# A nanobody against a Limnohabitans DUF3297 protein

A phenylalanine on a helix, with isoleucines nearby and charged loops around it, marked our site on a DUF3297 family protein from Limnohabitans.

The target: MTDTTRPELPDHLSIDPRSPHFVAAIFEHDIGIRFNGKERADVEEYCISEGWIKVPAGKTVDRKGNPLMLKLKGKVEAFYK

The starting nanobody: QVQLVESGGGLVQAGGSLRLSCAASGYTSGIKLMGWYRQAPGKERELVAGINIRYGSTYYADSVKGRFTISRDNAKNTVYLQMNSLKPEDTAVYYCAALSLERGIKMYWGQGTQVTVSS

Folding the sequences together gives this model.
Amino acid sequence: MTDTTRPELPDHLSIDPRSPHFVAAIFEHDIGIRFNGKERADVEEYCISEGWIKVPAGKTVDRKGNPLMLKLKGKVEAFYK
Amino acid sequence: QVQLVESGGGLVQAGGSLRLSCAASGYTSGIKLMGWYRQAPGKERELVAGINIRYGSTYYADSVKGRFTISRDNAKNTVYLQMNSLKPEDTAVYYCAALSLERGIKMYWGQGTQVTVSS
Repeated sequence: MTDTTRPELPDHLSIDPRSPHFVAAIFEHDIGIRFNGKERADVEEYCISEGWIKVPAGKTVDRKGNPLMLKLKGKVEAFYK
Repeated sequence: QVQLVESGGGLVQAGGSLRLSCAASGYTSGIKLMGWYRQAPGKERELVAGINIRYGSTYYADSVKGRFTISRDNAKNTVYLQMNSLKPEDTAVYYCAALSLERGIKMYWGQGTQVTVSS
């Protein structure tokens, strides 16, 4: 069964290696995220149970040049592609 | 599409050093993370080190902390893995990987470069 080598997608996932929600094994696979039924291409962190995603606020950056992040509340689904 | 080209692998005696390089080309503006995975014969591929391209934050597997250092150049399209104090158990094919945000989370992989550490 091909899916036995892929871990279950976590409830909370971040692409930031400093985050406690960074899970290296998940990133060996392509992952899709839907927010309120629509697939998003810009999700850097999600939490399904709390119902939010974090995405960059366009090109806006802080004083260190890091993007400002928006936390958007809604229905979150994650799936392997 | 993103293409990743690794270099710097080879044969080295235990205690020695190697420096791996990975150059990314193609559509690189979506790349958020770059890093190195390794796979020894009969073992699962494992993440060795990673770097967030924008923030510069790094990740190291416990087995390599203090011995390996990941870094990037000013162009942000090339990352390096400095491997010091090499051990026979570091023997593996080392793969460069890049995480890009295009349609969700997408991973790109290089061809791999062999690192062999002799005792």

Every structure and binding change here was computed, not observed. Numbering runs sequentially along each chain, without an antibody scheme. Replacements were all in the binder, and each variant was compared with the baseline, the best design so far.

## Leucine 33 to glycine, tyrosine 55 to lysine

Carrying both replacements, the binder was predicted to bind much like the baseline, which we kept. In CDR1, glycine gave up leucine's contacts with target Ile15 and Pro17. In CDR2, lysine reached target Asn66 but no longer Pro67. These losses left the tie unexplained.

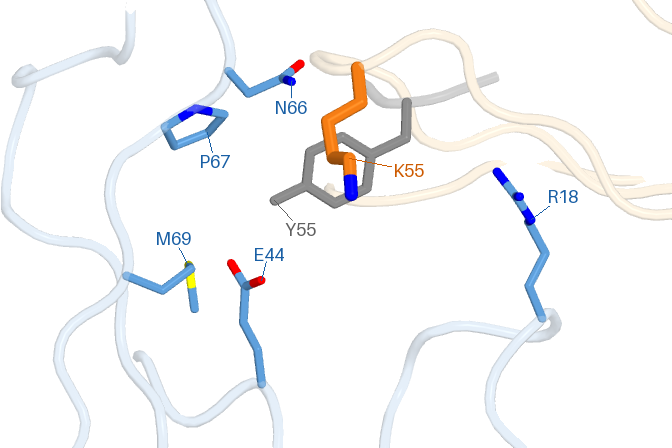
Tyrosine 55 to lysine near target Asn66 and Pro67, with the old side chain gray, the new orange and target residues blue. Dashes in these pictures mark polar contacts in a single prediction; the text counts only contacts that most of the models share.

## Serine 57 to asparagine, isoleucine 105 to valine

Here the pair lowered predicted binding. CDR2's serine had only grazed target Arg18, whereas CDR3's isoleucine had rested against target Ile15, Phe27 and Ile33. Valine offers less hydrophobic surface, but the variant could not be placed reliably, so the cause stayed uncertain.

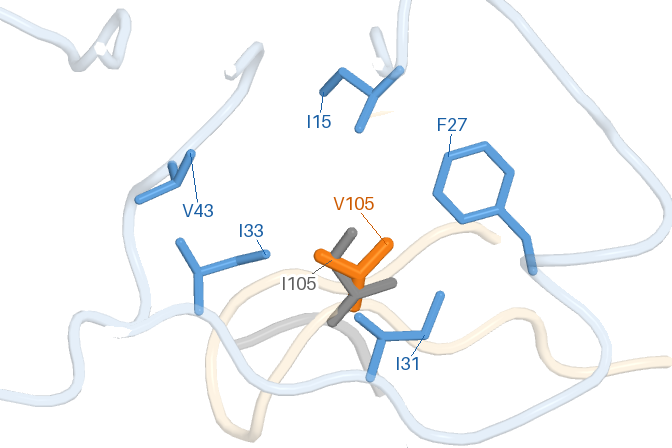
Isoleucine 105 to valine near target Ile15, Phe27 and Ile33.

## Isoleucine 105 to tyrosine

With tyrosine, predicted binding improved greatly, giving a new baseline. It kept isoleucine's contacts, including a backbone hydrogen bond with target Ile31, and extended to Leu13, Val43 and Tyr46. It also hydrogen-bonded to Val43's backbone. The ring probably filled this hydrophobic pocket better, while its hydroxyl could satisfy a polar partner.

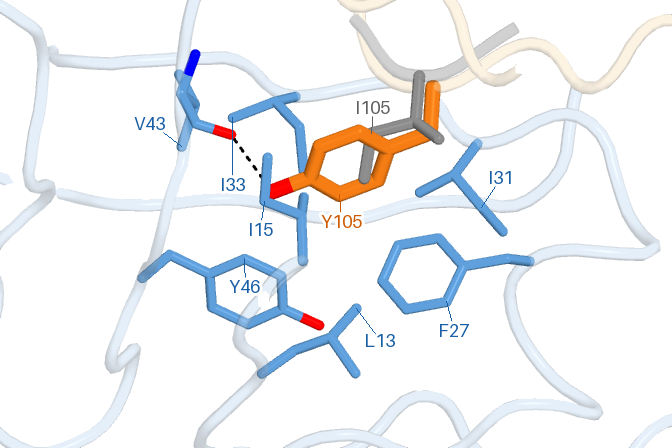
Isoleucine 105 to tyrosine among target Leu13, Phe27, Val43 and Tyr46.

## Leucine 33 to histidine, leucine 101 to glutamine

Carrying these replacements, the binder was predicted to be stronger and became the baseline. The pose shifted: histidine met target Pro17 instead of Ile15, and CDR3's glutamine traded target Ile15, Asp42 and Glu44 for Ala41. Binder Lys32 and Tyr105 gained hydrogen bonds to Ala41's backbone, perhaps outweighing lost salt bridges to target Asp42 and Asp30.

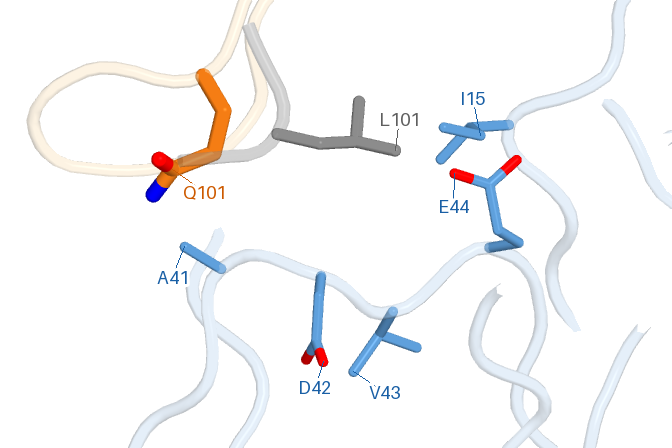
Leucine 101 to glutamine near target Ala41, Asp42 and Glu44.

## Tyrosine 59 to proline, leucine 99 to glutamine, tyrosine 105 to phenylalanine

Here the replacements sharply lowered predicted binding, and the pose moved. CDR2's proline lost target Pro17, and CDR3's glutamine lost Phe27. Phenylalanine touched additional residues but, lacking a hydroxyl, could not reproduce tyrosine's hydrogen bonding to the target backbone from Ala41 to Val43. Any of the three could have contributed.

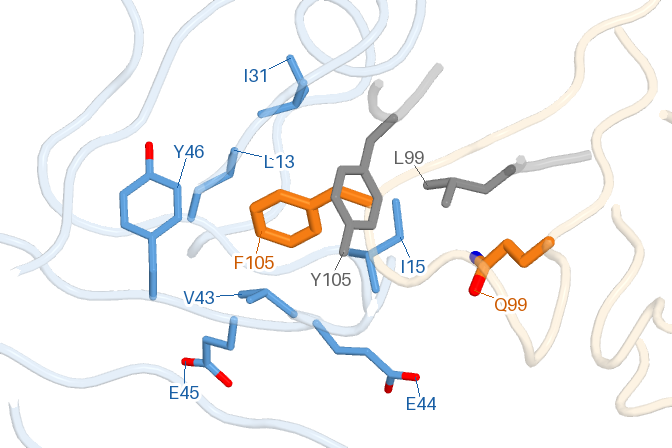
Tyrosine 105 to phenylalanine and leucine 99 to glutamine near target Ile15 and Val43.

## Asparagine 52 to arginine, tyrosine 55 to phenylalanine, lysine 106 to serine

For this variant, predicted binding improved, and it became the baseline. In CDR2, asparagine had merely brushed target Pro67; the longer, positive arginine formed a salt bridge with Asp16 and a hydrogen bond to Gly65's backbone. Phenylalanine surrendered a hydrogen bond to target Gly58 but added Pro56 to its Lys59, Val61 and Pro67 contacts. CDR3's serine hydrogen-bonded to target Asp30, replacing lysine's bond to Glu28's backbone. The credit could not be divided.

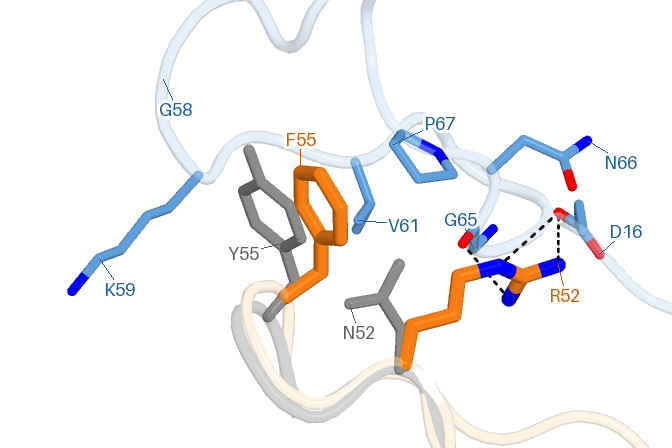
Tyrosine 55 to phenylalanine and asparagine 52 to arginine near target Asp16, Val61 and Pro67.

## Arginine 103 to isoleucine, tyrosine 105 to valine, serine 106 to glutamate

Carrying these CDR3 replacements, the binder was predicted to be far weaker. Position 103 lost its backbone hydrogen bond to target Lys81. Valine fell short of target Ile15, Ile33 and Val43, and glutamate put a negative charge beside Asp30. An underfilled pocket and repulsion were both plausible costs.

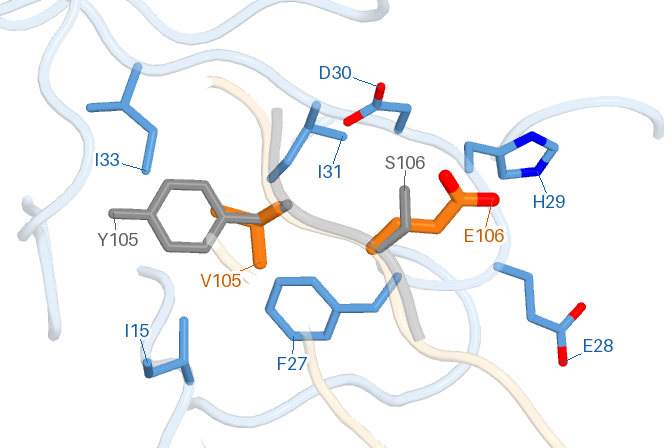
Tyrosine 105 to valine and serine 106 to glutamate near target Phe27 and Asp30.

## Lysine 32 to leucine, tyrosine 105 to lysine

Here the pair cut predicted binding severely. CDR1's leucine lost the hydrogen bond to target Ala41. The new lysine kept tyrosine's hydrogen-bond partners but not its packing against target Ile33 and Val43, suggesting that a charged, flexible chain substituted poorly for a ring.

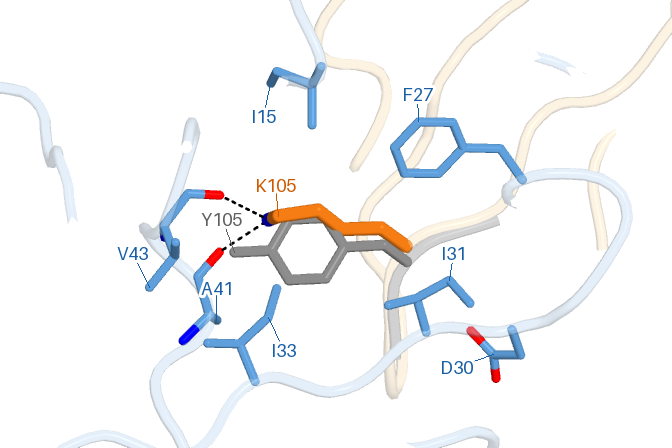
Tyrosine 105 to lysine near target Phe27, Ile33 and Val43.

## Tyrosine 105 to asparagine

With asparagine alone, predicted binding deteriorated greatly. No trustworthy pose emerged, but a short polar side chain presumably could not span the hydrophobic pocket as tyrosine had.

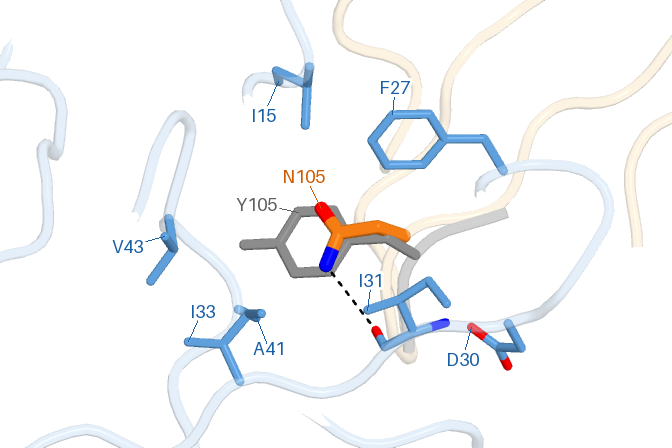
Tyrosine 105 to asparagine near target Ile15, Phe27 and Ile33.

## Phenylalanine 55 to leucine, serine 106 to glutamine

Carrying both, the binder was expected to be much weaker. The smaller leucine lost target Pro56, and glutamine lay against target His29 and Asp30 without serine's hydrogen bond. Binder Arg52 also lost its bond to target Gly65, so the damage may have spread beyond the replaced positions.

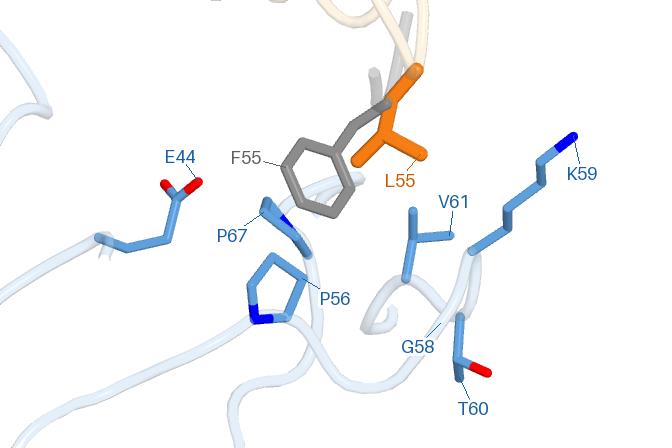
Phenylalanine 55 to leucine near target Pro56, Val61 and Pro67.

## Arginine 54 to aspartate, arginine 103 to isoleucine

Here the replacements lowered predicted binding. CDR2's arginine had lain against target Pro56 and hydrogen-bonded to Gly58's backbone; the short aspartate did neither. Isoleucine preserved the backbone bond to target Lys81, making position 54 the likelier cause.

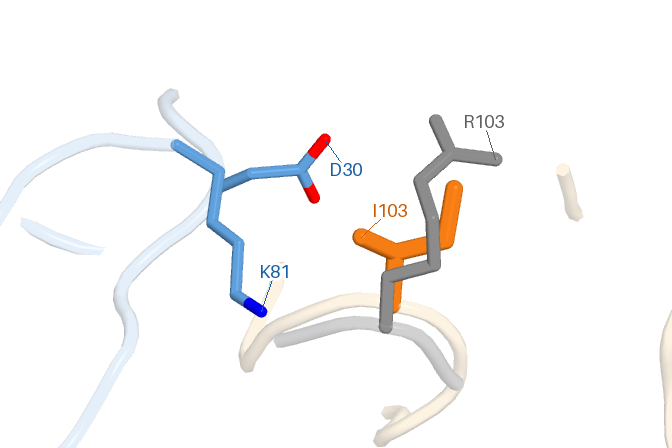
Arginine 103 to isoleucine near target Asp30 and Lys81.

## Tyrosine 105 to threonine, serine 106 to lysine

For this pair, predicted binding deteriorated. Threonine kept its backbone hydrogen bonds but lost target Ile15, Ile33 and Val43, as valine had. Lysine regained target Glu28's backbone but gave up serine's bond to Asp30. Backbone pairing apparently could not make up for lost bulk.

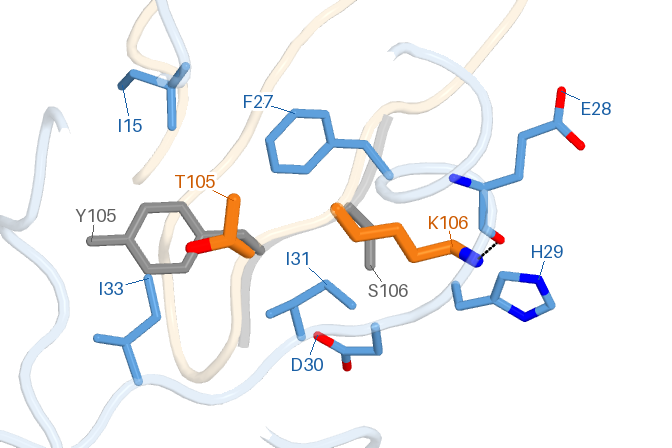
Tyrosine 105 to threonine and serine 106 to lysine near target Phe27, Glu28 and Asp30.

## Lysine 32 to phenylalanine, leucine 99 to asparagine, arginine 103 to tyrosine

Carrying all three, the binder was predicted to be far weaker. The original residues had engaged target Ile15, Ala41, Phe27 and Lys81. Without a dependable pose, we could not tell which contacts had gone.

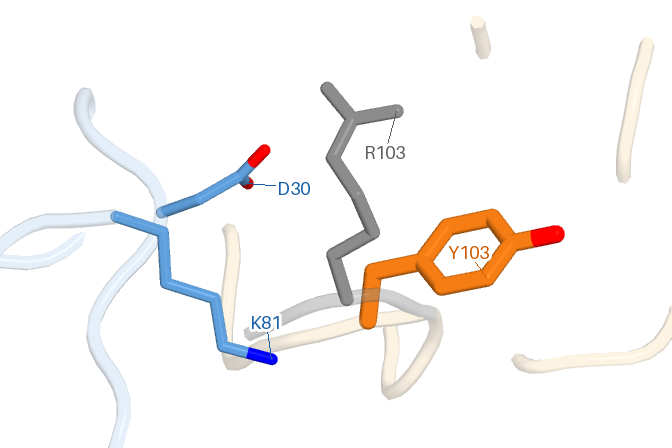
Arginine 103 to tyrosine near target Asp30 and Lys81.

## Histidine 33 to isoleucine, arginine 103 to leucine, tyrosine 105 to isoleucine

Here the replacements greatly reduced predicted binding. Position 33 lost target Asp16 and Pro17, and leucine exchanged Lys81 for Glu39 and Ala41. Isoleucine 105 could not make tyrosine's hydrogen bonds to target Ala41 and Val43. Greasier side chains seemed no substitute for specific polar contacts.

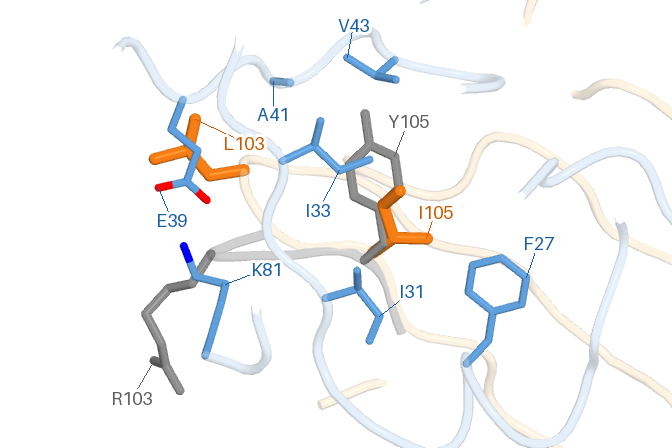
Tyrosine 105 to isoleucine and arginine 103 to leucine near target Phe27, Ala41 and Lys81.

## Lysine 32 to phenylalanine

With this replacement alone, predicted binding deteriorated. Phenylalanine still touched target Ile15 but had no donor for Ala41's backbone. Lysine probably suited this spot by pairing a hydrocarbon stem with a hydrogen-bonding tip.

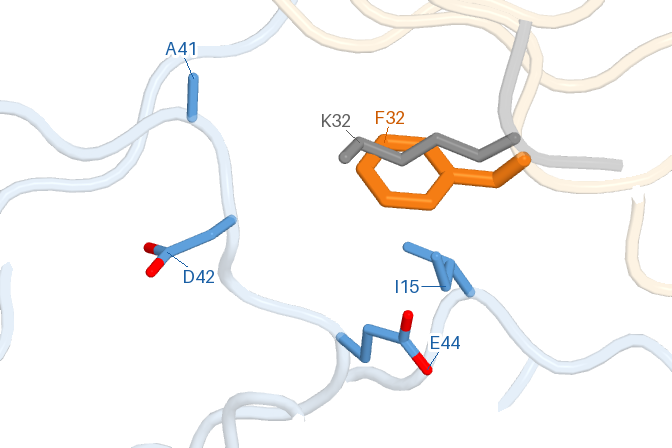
Lysine 32 to phenylalanine near target Ile15 and Ala41.

## Arginine 54 to asparagine, leucine 99 to serine, tyrosine 105 to methionine

Carrying these replacements, the binder was predicted to be weaker, and its pose shifted. Asparagine lost target Pro56 and Gly58, while serine lost Phe27. Methionine contacted a broad stretch of the target but made none of tyrosine's hydrogen bonds, so wider contact apparently did not compensate.

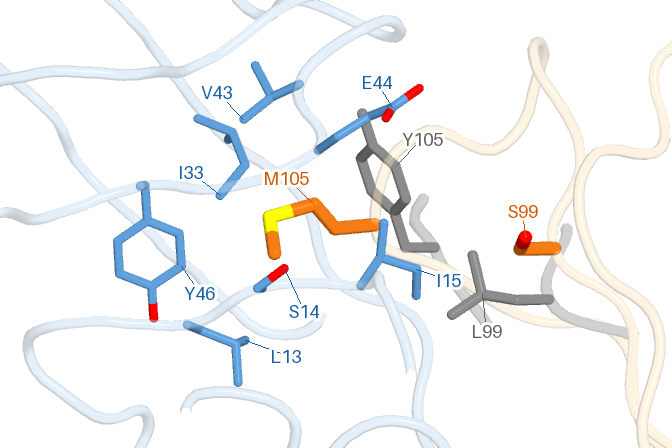
Tyrosine 105 to methionine and leucine 99 to serine near target Leu13, Ile15 and Val43.

## The design and its target

The best design carried His33, Arg52, Phe55, Gln101, Tyr105 and Ser106. It had a confidently modelled interface and was predicted to bind far better than the starting nanobody.

Its sequence: QVQLVESGGGLVQAGGSLRLSCAASGYTSGIKHMGWYRQAPGKERELVAGIRIRFGSTYYADSVKGRFTISRDNAKNTVYLQMNSLKPEDTAVYYCAALSQERGYSMYWGQGTQVTVSS

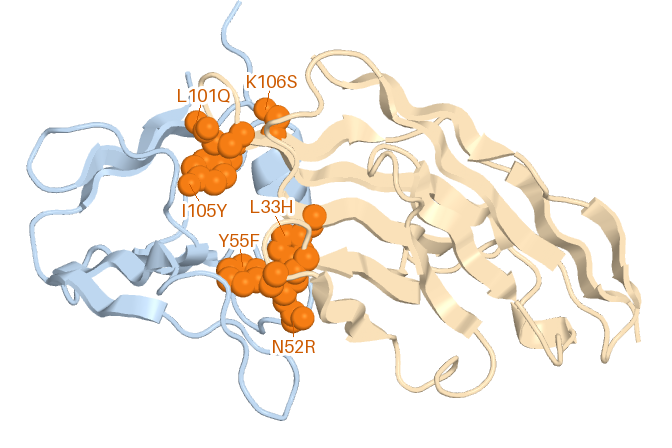
The final complex, target pale blue and binder pale orange, with side chains that differ from the start as orange spheres.

Above all, the predictions favored tyrosine at binder position 105, filling the pocket of target Ile15, Phe27, Ile33 and Val43 while hydrogen-bonding to the backbone. At binder position 32, they favored lysine, reaching target Ala41.

Less certainly, because these positions changed only in combination, they favored a hydrophobic residue at 99 against target Phe27, arginines at 52 and 54 reaching Asp16 and Gly58, and an aromatic ring at 55 against Val61 and Pro67. Histidine at 33, glutamine at 101 and a small hydrogen-bond donor at 106 completed the preferred set.

They argued against small, charged or purely hydrophobic substitutes for Tyr105, a negative charge beside target Asp30, and trading backbone-directed hydrogen bonds for hydrophobic contact at position 32.